Scientist: The target is a ferroxidase, an iron-oxidizing enzyme, from Agaricomycotina, and the sequence may be just one domain of it. The binder is a nanobody. Each chain is numbered straight through from its first residue.
Target: MNPSPLSAEDYHKLSDRAMDNILESLEEAIDAGVGRNAEEGWESGVLTLSCGPHGTYVLNKQPPNQQIWLSSPLSGPKRYDYSLGVWFYTRDGSTLKQLMEAELAELAGESVGVWVERR
Starting nanobody: QVQLVEYGGGSVQAGGYLRLSCVASGSLDNLIVSGWYRQAPGKERELVASIISRGNINYADSVKGRFTISRDNAKNTVYLQMNSLKPEDTAVYYCAAVARYNVKEIYWGQGTQVTVSS

Predicted structure:
């Protein structure tokens, strides 16, 4: 009983939601003064977070693979797959939410909430 | 190839509890994500809970605080503890898992009936 694979429509719905939620989370954190010198950006489907001397995060959709790709200045590139309600990294079993929250907390020196799959 | 077998379904009064088990035919280390779906008559199959191999857990809003998912690697088993059961929880519950070597494929159990009477 294996229903249809993830459709292109569902992939875009889920990945757009994740990117939007992440962007809004970052905007809220920056507006609240978290992570001084940080600046988020969105252009042509690419999300960036400049962290000053720490480098820049880049997130983008990868429709051919039905993935979200992350470039982290701390931990390098990661490619996230979606299943069972979560964006996860196959290599170590971590989630996109876990990585963003852990690394941003390290850089900011305080907890940073990041909504990914839902608010 | 992974086979999943559910145990623990049955009938219970509202306010009661049940514990579902899902035994995997291979090591849980090969299953990057495991979880439970349910399907009530006339409704679409919906995610109830999932657990990542490194312990991150996700719940549907309708069960959060009442259900607990866990795994026991020594027994190759994923559990769903269902407390404070409601008639709305009546459904066939399916174990699901995703293998590390092919993340595009979902493995499914045969399902176990849970019936909650008022």
């Amino acid at each position: 009983m294996n229903p249809s694979p993830l459709s292109a429509e569902d992939y875009h719905k889920l990945s757009d939601r994740a990117m939007d939620n992440i962007l809004e989370s970052l905007e809220e954190a920056i507006d609240a003064g978290v992570g001084r010198n940080a600046e988020e950006g969105w252009e042509s489907g690419v999300l960036t977070l400049s962290c000053g001397p720490h480098g820049t995060y880049v997130l983008n959709k990868q429709p051919p693979n039905q993935q979200i790709w992350l470039s982290s200045p701390l931990s390098g590139p990661k490619r996230y797959d979606y299943s069972l309600g979560v964006w996860f990294y196959t290599r170590d079993g971590s989630t996109l939410k876990q990585l963003m929250e852990a690394e941003l907390a390290e850089l900011a020196g305080e907890s940073v909430g990041v909504w990914v799959e839902r608010r | 190839q992974v086979q999943l077998v559910e145990y623990g379904g049955g009938s219970v009064q509202a306010g009661g509890y049940l514990r579902l088990s899902c035994v995997a035919s291979g090591s849980l280390d090969n299953l990057i994500v495991s979880g439970w779906y349910r399907q009530a008559p006339g409704k679409e199959r919906e995610l109830v809970a999932s657990i990542i191999s490194r312990g991150n857990i996700n719940y549907a809003d309708s069960v959060k605080g009442r259900f607990t998912i866990s795994r026991d690697n020594a027994k190759n088993t994923v559990y769903l503890q269902m407390n404070s059961l409601k008639p709305e929880d009546t459904a066939v519950y399916y174990c699901a898992a995703v293998a590390r070597y092919n993340v595009k494929e979902i493995y499914w159990g045969q399902g176990t009936q849970v019936t909650v009477s008022s």
How does the starting design sit?

Colleague: Its three loops cover a strand and loop surface on the target. In CDR1, I32 and V33 lie against the target's F88, and V33 also meets L84. Binder residues Y37, L47, S50 and I106 gather around L84 too. In CDR2, I52 reaches V86, G93 and T95, while R54 hydrogen-bonds to the backbone of D92. At one edge, D61 forms a salt bridge with the target's R118. In CDR3, V103 touches D81, F88 and T90, and K104 pairs with D81. All of this, structures and outcomes alike, is computed by a structural model: likely, but not verified by measurement.

Scientist: Trial 1 joins two CDR3 replacements, V103I + I106F. V103 touches D81, F88 and T90, and I106 rests on L84. What happens?

Colleague: A large predicted loss, so the parent sequence stays as it is. The model finds no reliable placement for this variant, so its new contacts can't be read. The extra bulk may crowd the surface, but the pair can't be separated.

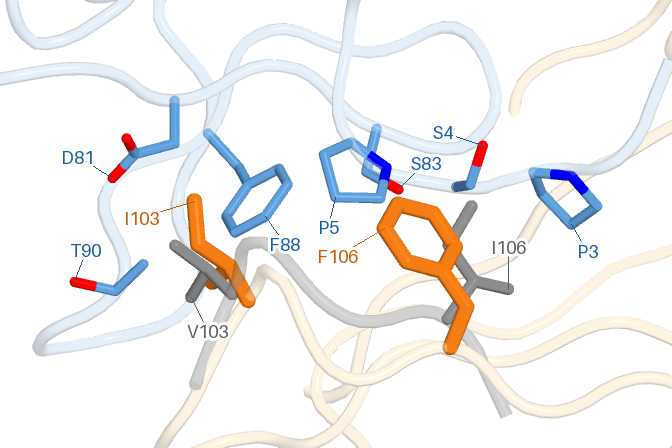
Close-up of V103I + I106F, with the old side chains in gray, the new ones in orange and the target's P3, S4, P5, D81, S83, F88 and T90 in blue. Dashes in these pictures mark polar contacts in a single prediction; some don't hold up in repeat predictions, and the text doesn't count them.

Scientist: Trial 2 is G35A + I106Y. G35, at the end of CDR1, only grazes L84, and I106 rests on that same leucine. Does tyrosine suit the spot?

Colleague: Predicted binding is far weaker, and the parent sequence is kept. Again there is no trustworthy pose to interpret. Tyrosine is larger and more polar than isoleucine, which may not suit the greasy contact with L84, though G35A could share the blame.

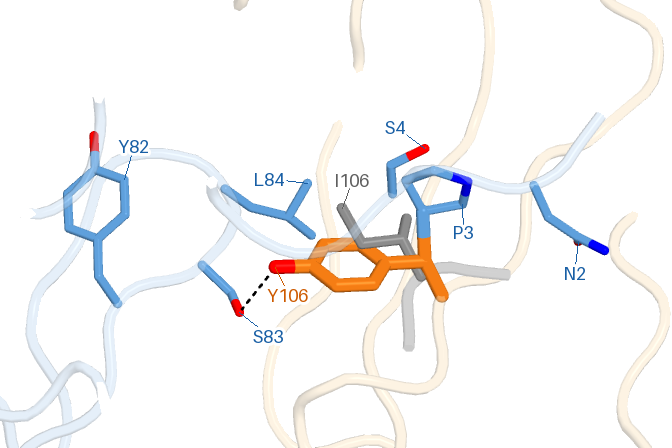
Close-up of I106Y with the target's N2, P3, S4, Y82, S83 and L84.

Scientist: Trial 3 moves to CDR2 with R54N + N56G. R54 hydrogen-bonds to the backbone of D92 and touches G93, while N56 touches T95 and Q98.

Colleague: This one is a better predicted binder, and both replacements enter the parent sequence. N54 now hydrogen-bonds to the backbone of G93 and to Q98, and G56 has only slight contact with Q98. The contacts don't show which replacement helps.

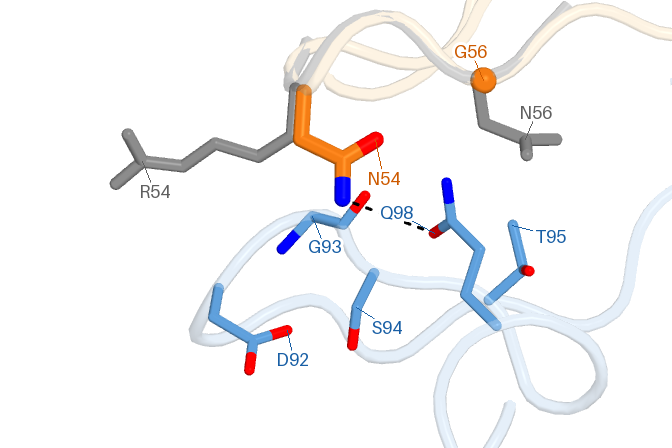
Close-up of R54N + N56G with the target's D92, G93, S94, T95 and Q98.

Scientist: Trial 4 is a single replacement, I52T, also in CDR2. In the current parent sequence I52 lies against G93 and T95. What does a polar residue do there?

Colleague: It brings a large predicted gain, and T52 is carried forward. The threonine side chain hydrogen-bonds to the backbone of G93. That is the likely reason, since isoleucine's side chain can't form such a bond. Nearby, N54 shifts its hydrogen bond to the backbone of D92.

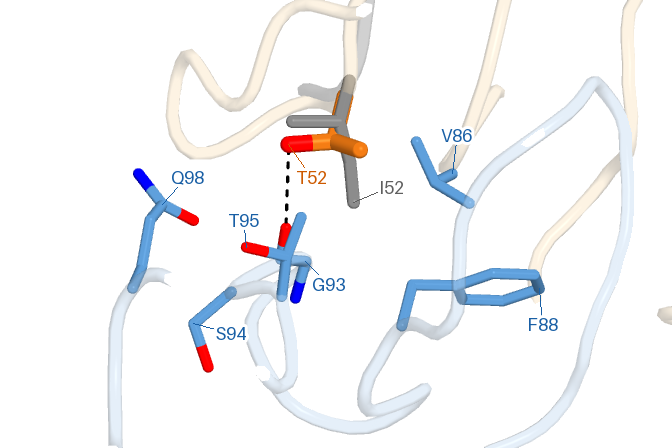
Close-up of I52T with the target's V86, F88, G93, S94, T95 and Q98.

Scientist: Trial 5 combines S34N + N58D + K104T. S34 in CDR1 grazes L84. N58 in CDR2 hydrogen-bonds to the backbone of G85 and touches V86. K104 in CDR3 hydrogen-bonds to the backbone of N65 and pairs with D81.

Colleague: Predicted binding is about unchanged, so the parent sequence stands. D58 gains a salt bridge with R118, as opposite charges should, but T104 gives up both lysine bonds and only grazes P5. N34 behaves much like S34. Gain and loss may cancel.

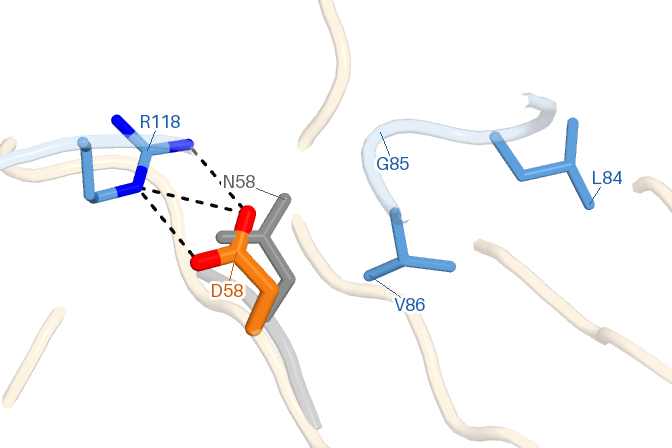
Close-up of N58D with the target's L84, G85, V86 and R118.

Scientist: Trial 6 is N54L + G56L + V103I. N54 hydrogen-bonds to the backbone of D92, bonds to Q98 through its own backbone, and touches G93 and S94. G56 grazes T95 and Q98, and V103 touches D81, F88 and T90.

Colleague: No clear predicted change, and nothing is adopted. L54 keeps G93 and S94 but loses both hydrogen bonds. L56 rests on S94, T95 and Q98, and I103 keeps D81 and F88 but not T90. Added greasy contact may offset the lost polar bonds.

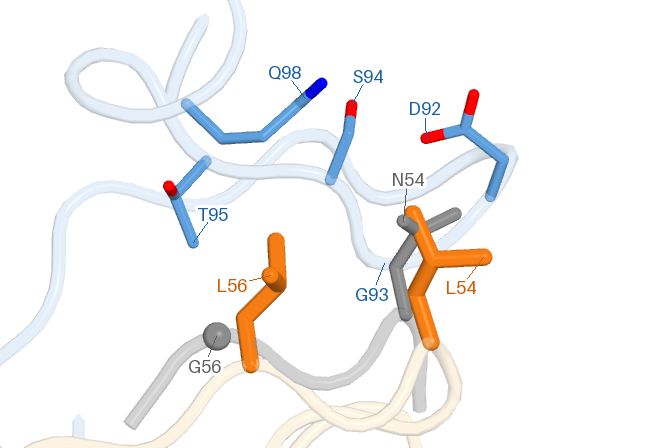
Close-up of N54L + G56L with the target's D92, G93, S94, T95 and Q98.

Scientist: Trial 7 puts small polar residues at the same two CDR2 positions, N54T + G56S. The old contacts are as before: N54 with D92, G93, S94 and Q98, and G56 only lightly with T95 and Q98.

Colleague: The pair is computed to be unfavorable, and the parent sequence remains. T54 hydrogen-bonds to the backbone of G93, and S56 touches Q98. However, N54's bonds to D92 and Q98 are gone, and R100 loses its bond to the backbone of T90. Those lost bonds may explain the result.

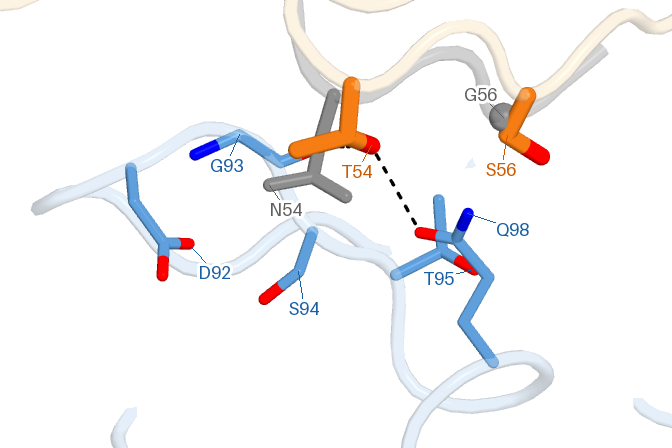
Close-up of N54T + G56S with the target's D92, G93, S94, T95 and Q98.

Scientist: Trial 8 is T52E + K104G. T52 hydrogen-bonds to the backbone of G93, and K104 holds the backbone of N65 and the side chain of D81.

Colleague: A much poorer predicted binder, so neither replacement is kept. The model gives no dependable pose. One replacement adds a negative charge and the other removes a positive one, which may sit badly on a surface that includes D81 and D92. The two effects can't be separated.

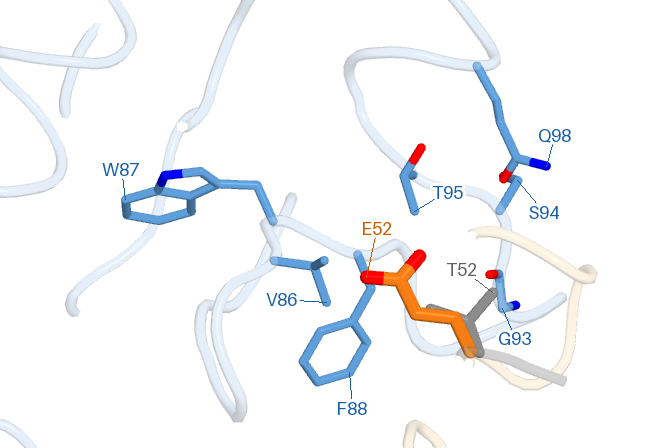
Close-up of T52E, laid onto the earlier design's pose, with the target's V86, W87, F88, G93, S94, T95 and Q98.

Scientist: Trial 9 tests S34T alone. S34 sits in CDR1 and has only slight contact with L84.

Colleague: Predicted binding holds level, and the parent sequence doesn't change. T34 also just grazes L84, while V98 of the binder picks up contact with that leucine. Serine and threonine are chemically alike, so a small effect is unsurprising.

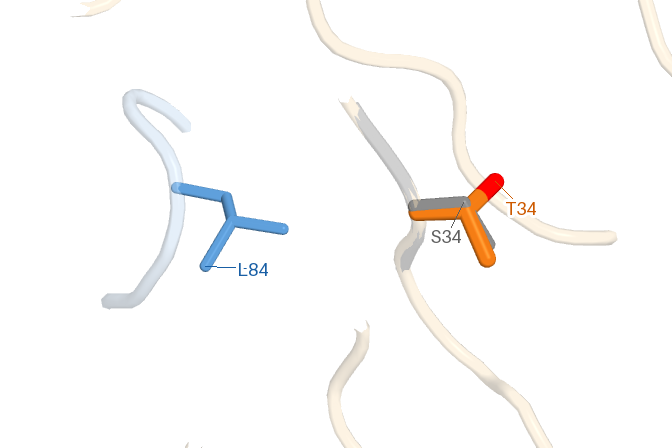
Close-up of S34T with the target's L84.

Scientist: Trial 10 changes three CDR2 residues, S50F + T52N + Y59F. S50 hydrogen-bonds to the backbone of L84, T52 does the same with G93, and Y59 bonds to R118 through its own backbone.

Colleague: The predicted loss is large, and the parent sequence is retained. The whole pose shifts. F50 lands on V86 and T95, N52 still bonds to the backbone of G93 and adds Q98, and F59 has no steady contact. V33 also loses V86 and F88. A bulky ring in place of small S50 may force the shift, but three replacements came together.

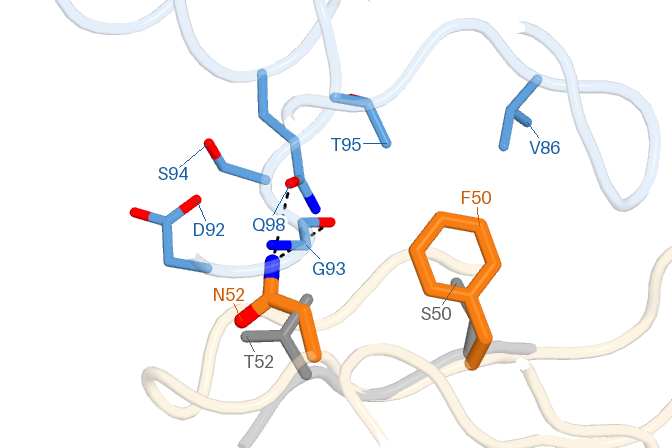
Close-up of S50F + T52N, with the old binder laid onto the new pose, and the target's V86, D92, G93, S94, T95 and Q98.

Scientist: Trial 11 is S50M + G56T, again in CDR2. S50 bonds to the backbone of L84, and G56 lightly touches T95 and Q98.

Colleague: Predicted binding is much weaker, so the parent sequence holds. M50 touches V86 instead of L84, and T56 gains T95 and a hydrogen bond to Q98. Meanwhile L47 leaves L84, and N58 loses its bond to the backbone of G85. Methionine can't replace serine's hydrogen bond, a plausible part of the cost.

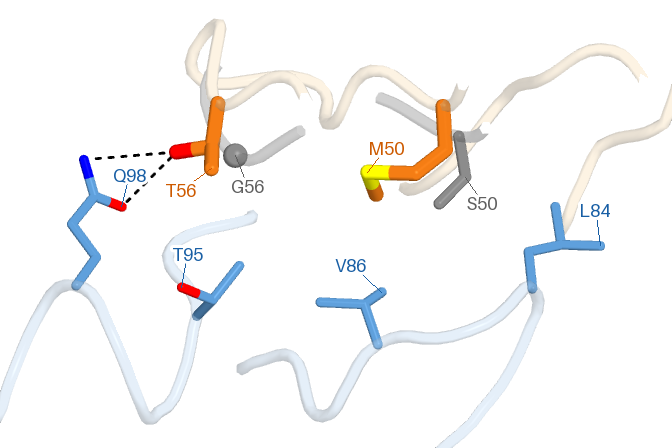
Close-up of S50M + G56T with the target's L84, V86, T95 and Q98.

Scientist: Trial 12 trims CDR3 with V103G + I106S. V103 covers D81, F88 and T90, and I106 covers L84.

Colleague: This pair is computed to be strongly unfavorable, and the parent sequence is unaltered. G103 only brushes F88 and T90, while S106 touches P3 rather than L84. The likely reason is lost greasy surface, though the share due to each replacement is unknown.

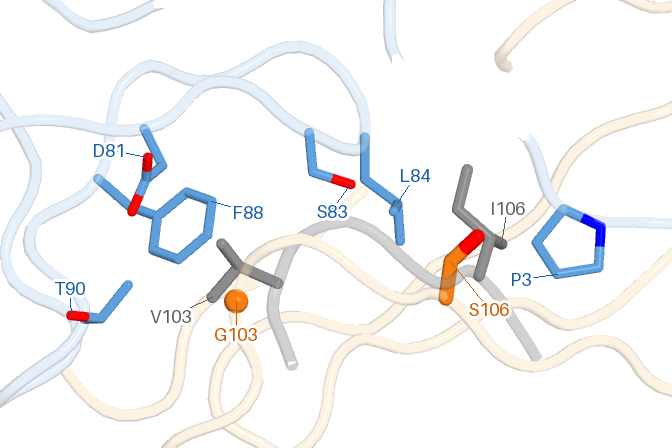
Close-up of V103G + I106S with the target's P3, D81, S83, L84, F88 and T90.

Scientist: Trial 13 spans all three loops: I32V + N54G + E105R. I32 touches F88, T90 and G93. N54 bonds to the backbone of D92 and, through its own backbone, to Q98. E105 in CDR3 has no steady contact with the target.

Colleague: There is a predicted gain, and all three replacements join the parent sequence. V32 keeps F88 only. G54 pairs backbone to backbone with G93 and keeps its backbone bond to Q98. R105 still makes no steady contact. Having no side chain may let G54 come close to G93, but the gain can't be assigned to one replacement.

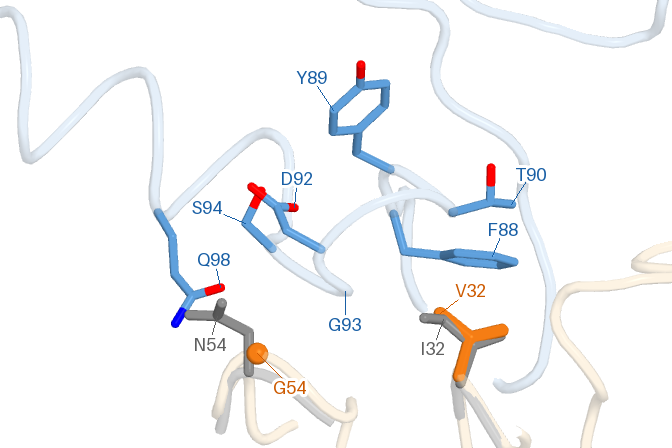
Close-up of I32V + N54G with the target's F88, Y89, T90, D92, G93, S94 and Q98.

Scientist: Trial 14 is G54A alone. G54 now bonds to G93 and Q98, both through its backbone. Does one added methyl group matter?

Colleague: Hardly, by prediction: binding is about the same, and G54 stays. A54 loses the backbone pairing with G93 but touches G93 and S94, and it keeps the bond to Q98. The new contact may make up for the lost bond.

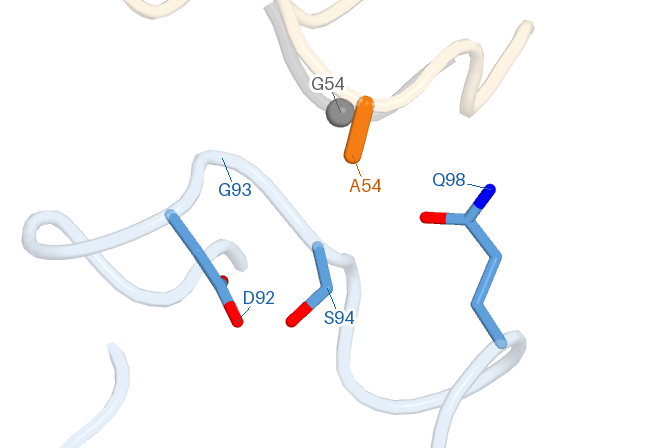
Close-up of G54A with the target's D92, G93, S94 and Q98.

Scientist: Trial 15 is T52I, restoring the original residue. T52 touches V86 and hydrogen-bonds to the backbone of G93.

Colleague: It is a far poorer predicted binder, so T52 stays in the parent sequence. I52 gains greasy contact with V86, G93 and T95, but its side chain can't bond to the backbone of G93. That lost bond is the likely cause, and G54 also drops its bond to Q98.

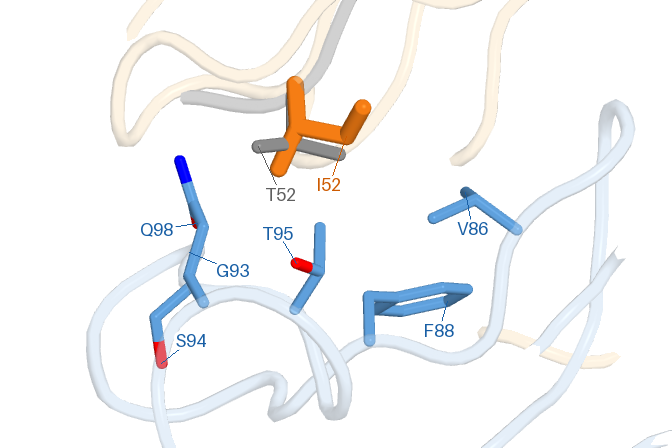
Close-up of T52I with the target's V86, F88, G93, S94, T95 and Q98.

Scientist: Trial 16 is R100P in CDR3. R100 hydrogen-bonds to the backbones of T90 and R91.

Colleague: Predicted binding barely moves, and R100 is retained. P100 only grazes T90, so both bonds disappear. The contacts don't explain why that costs so little.

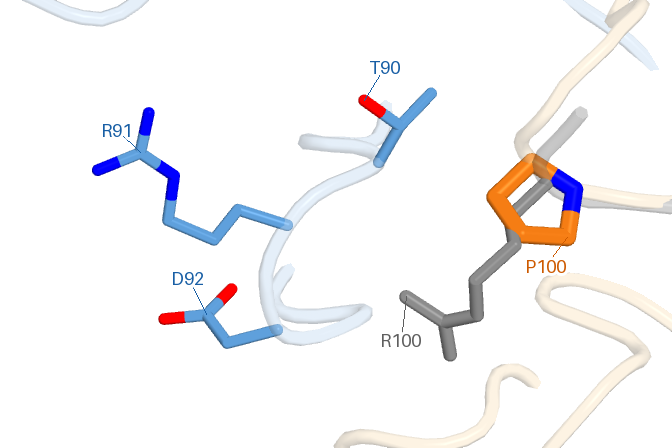
Close-up of R100P with the target's T90, R91 and D92.

Scientist: Trial 17 is D29N + G54E. D29, in CDR1, has no steady contact. G54 holds G93 and Q98 through its backbone.

Colleague: Predicted binding is weaker, and the parent sequence is unchanged. N29 stays out of contact. E54 touches G93 and S94 and keeps the bond to Q98, but loses the backbone pairing with G93. Its negative charge near D92 may add to the cost.

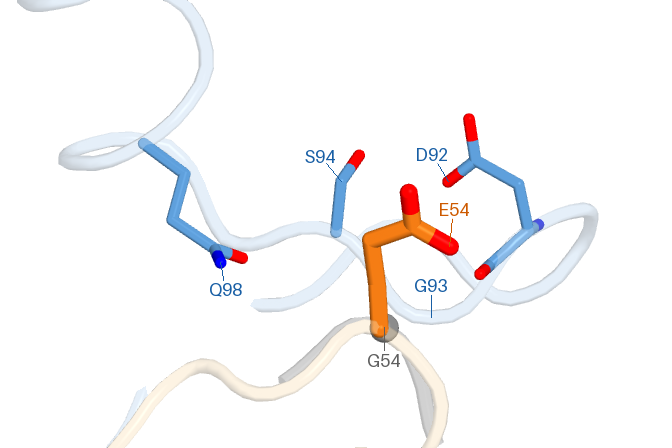
Close-up of G54E with the target's D92, G93, S94 and Q98.

Scientist: Trial 18 is S34D + G54S + N58T. S34 grazes L84, G54 holds G93 and Q98, and N58 hydrogen-bonds to the backbone of G85 and to R118.

Colleague: A predicted loss, so none of the three is kept. S54 bonds to the backbone of G93 and to Q98, and D34 still grazes L84. T58 only brushes G85 and V86, giving up both of N58's hydrogen bonds. That may be the weak point, though the replacements aren't separated.

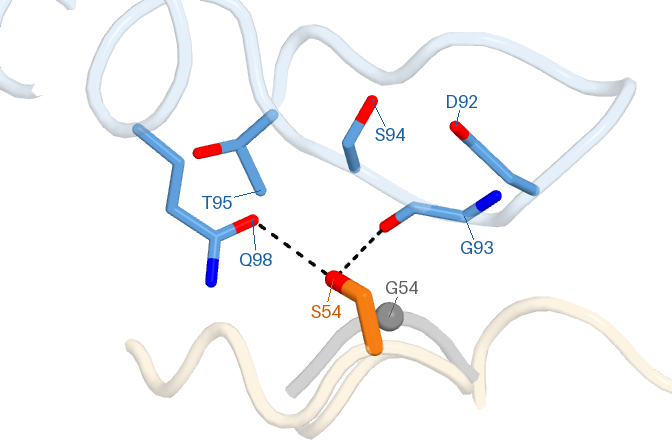
Close-up of G54S with the target's D92, G93, S94, T95 and Q98.

Scientist: Which sequence is the overall best, then?

Colleague: The parent sequence from trial 13. Against the start it carries I32V + I52T + R54G + N56G + E105R, and it is predicted to bind far more strongly.
Final nanobody: QVQLVEYGGGSVQAGGYLRLSCVASGSLDNLVVSGWYRQAPGKERELVASITSGGGINYADSVKGRFTISRDNAKNTVYLQMNSLKPEDTAVYYCAAVARYNVKRIYWGQGTQVTVSS

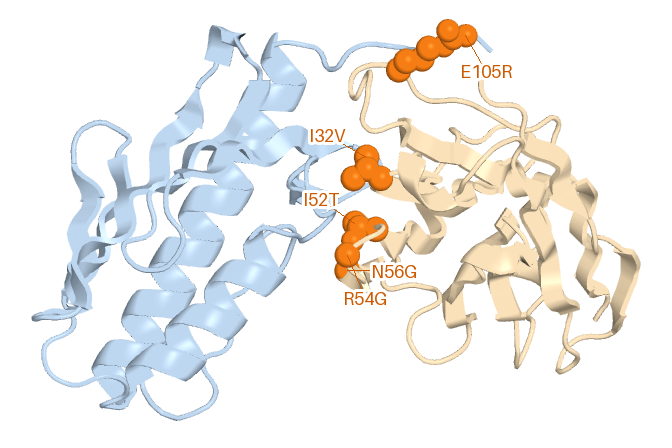
The whole final complex, with the target in pale blue, the binder in pale orange and the side chains that differ from the start as orange spheres.

Scientist: What does this target want from a binder?

Colleague: The clearest lesson is at binder position 52. The predictions favor threonine, whose side chain can bond to the backbone of G93. Isoleucine is much worse in both single comparisons, and glutamate and asparagine appear only in combinations that lose heavily.

Around L84, they favor keeping greasy V33, Y37, L47 and I106 beside a small, polar S50. Phenylalanine, tyrosine or serine at 106, and phenylalanine or methionine at 50, all appear in large predicted losses, always with other replacements. V103 suits F88. Isoleucine there is tolerated in one combination, while glycine falls in a poor one.

Scientist: And the glycine-rich loop and R118?

Colleague: Facing G93, position 54 does well with glycine, and alanine is about equal. Glutamate, threonine and serine there come with predicted losses, all in combinations. At 56, glycine is the safe choice: leucine is neutral in its combination, while serine and threonine sit in losing ones. Near R118, the model favors D61's negative charge and a residue at 58 that can bond to the arginine. Asparagine does so, and aspartate is tolerated in its combination.

Some contacts matter less than they look. R100 can become proline, and S34 threonine, with little predicted change. K104 is less certain: threonine there is neutral in one combination, and glycine is part of a large loss in another. So the advice is to protect the greasy contacts at L84 and F88, keep T52, keep position 54 small, and avoid bulk at 50 and negative charge near D92.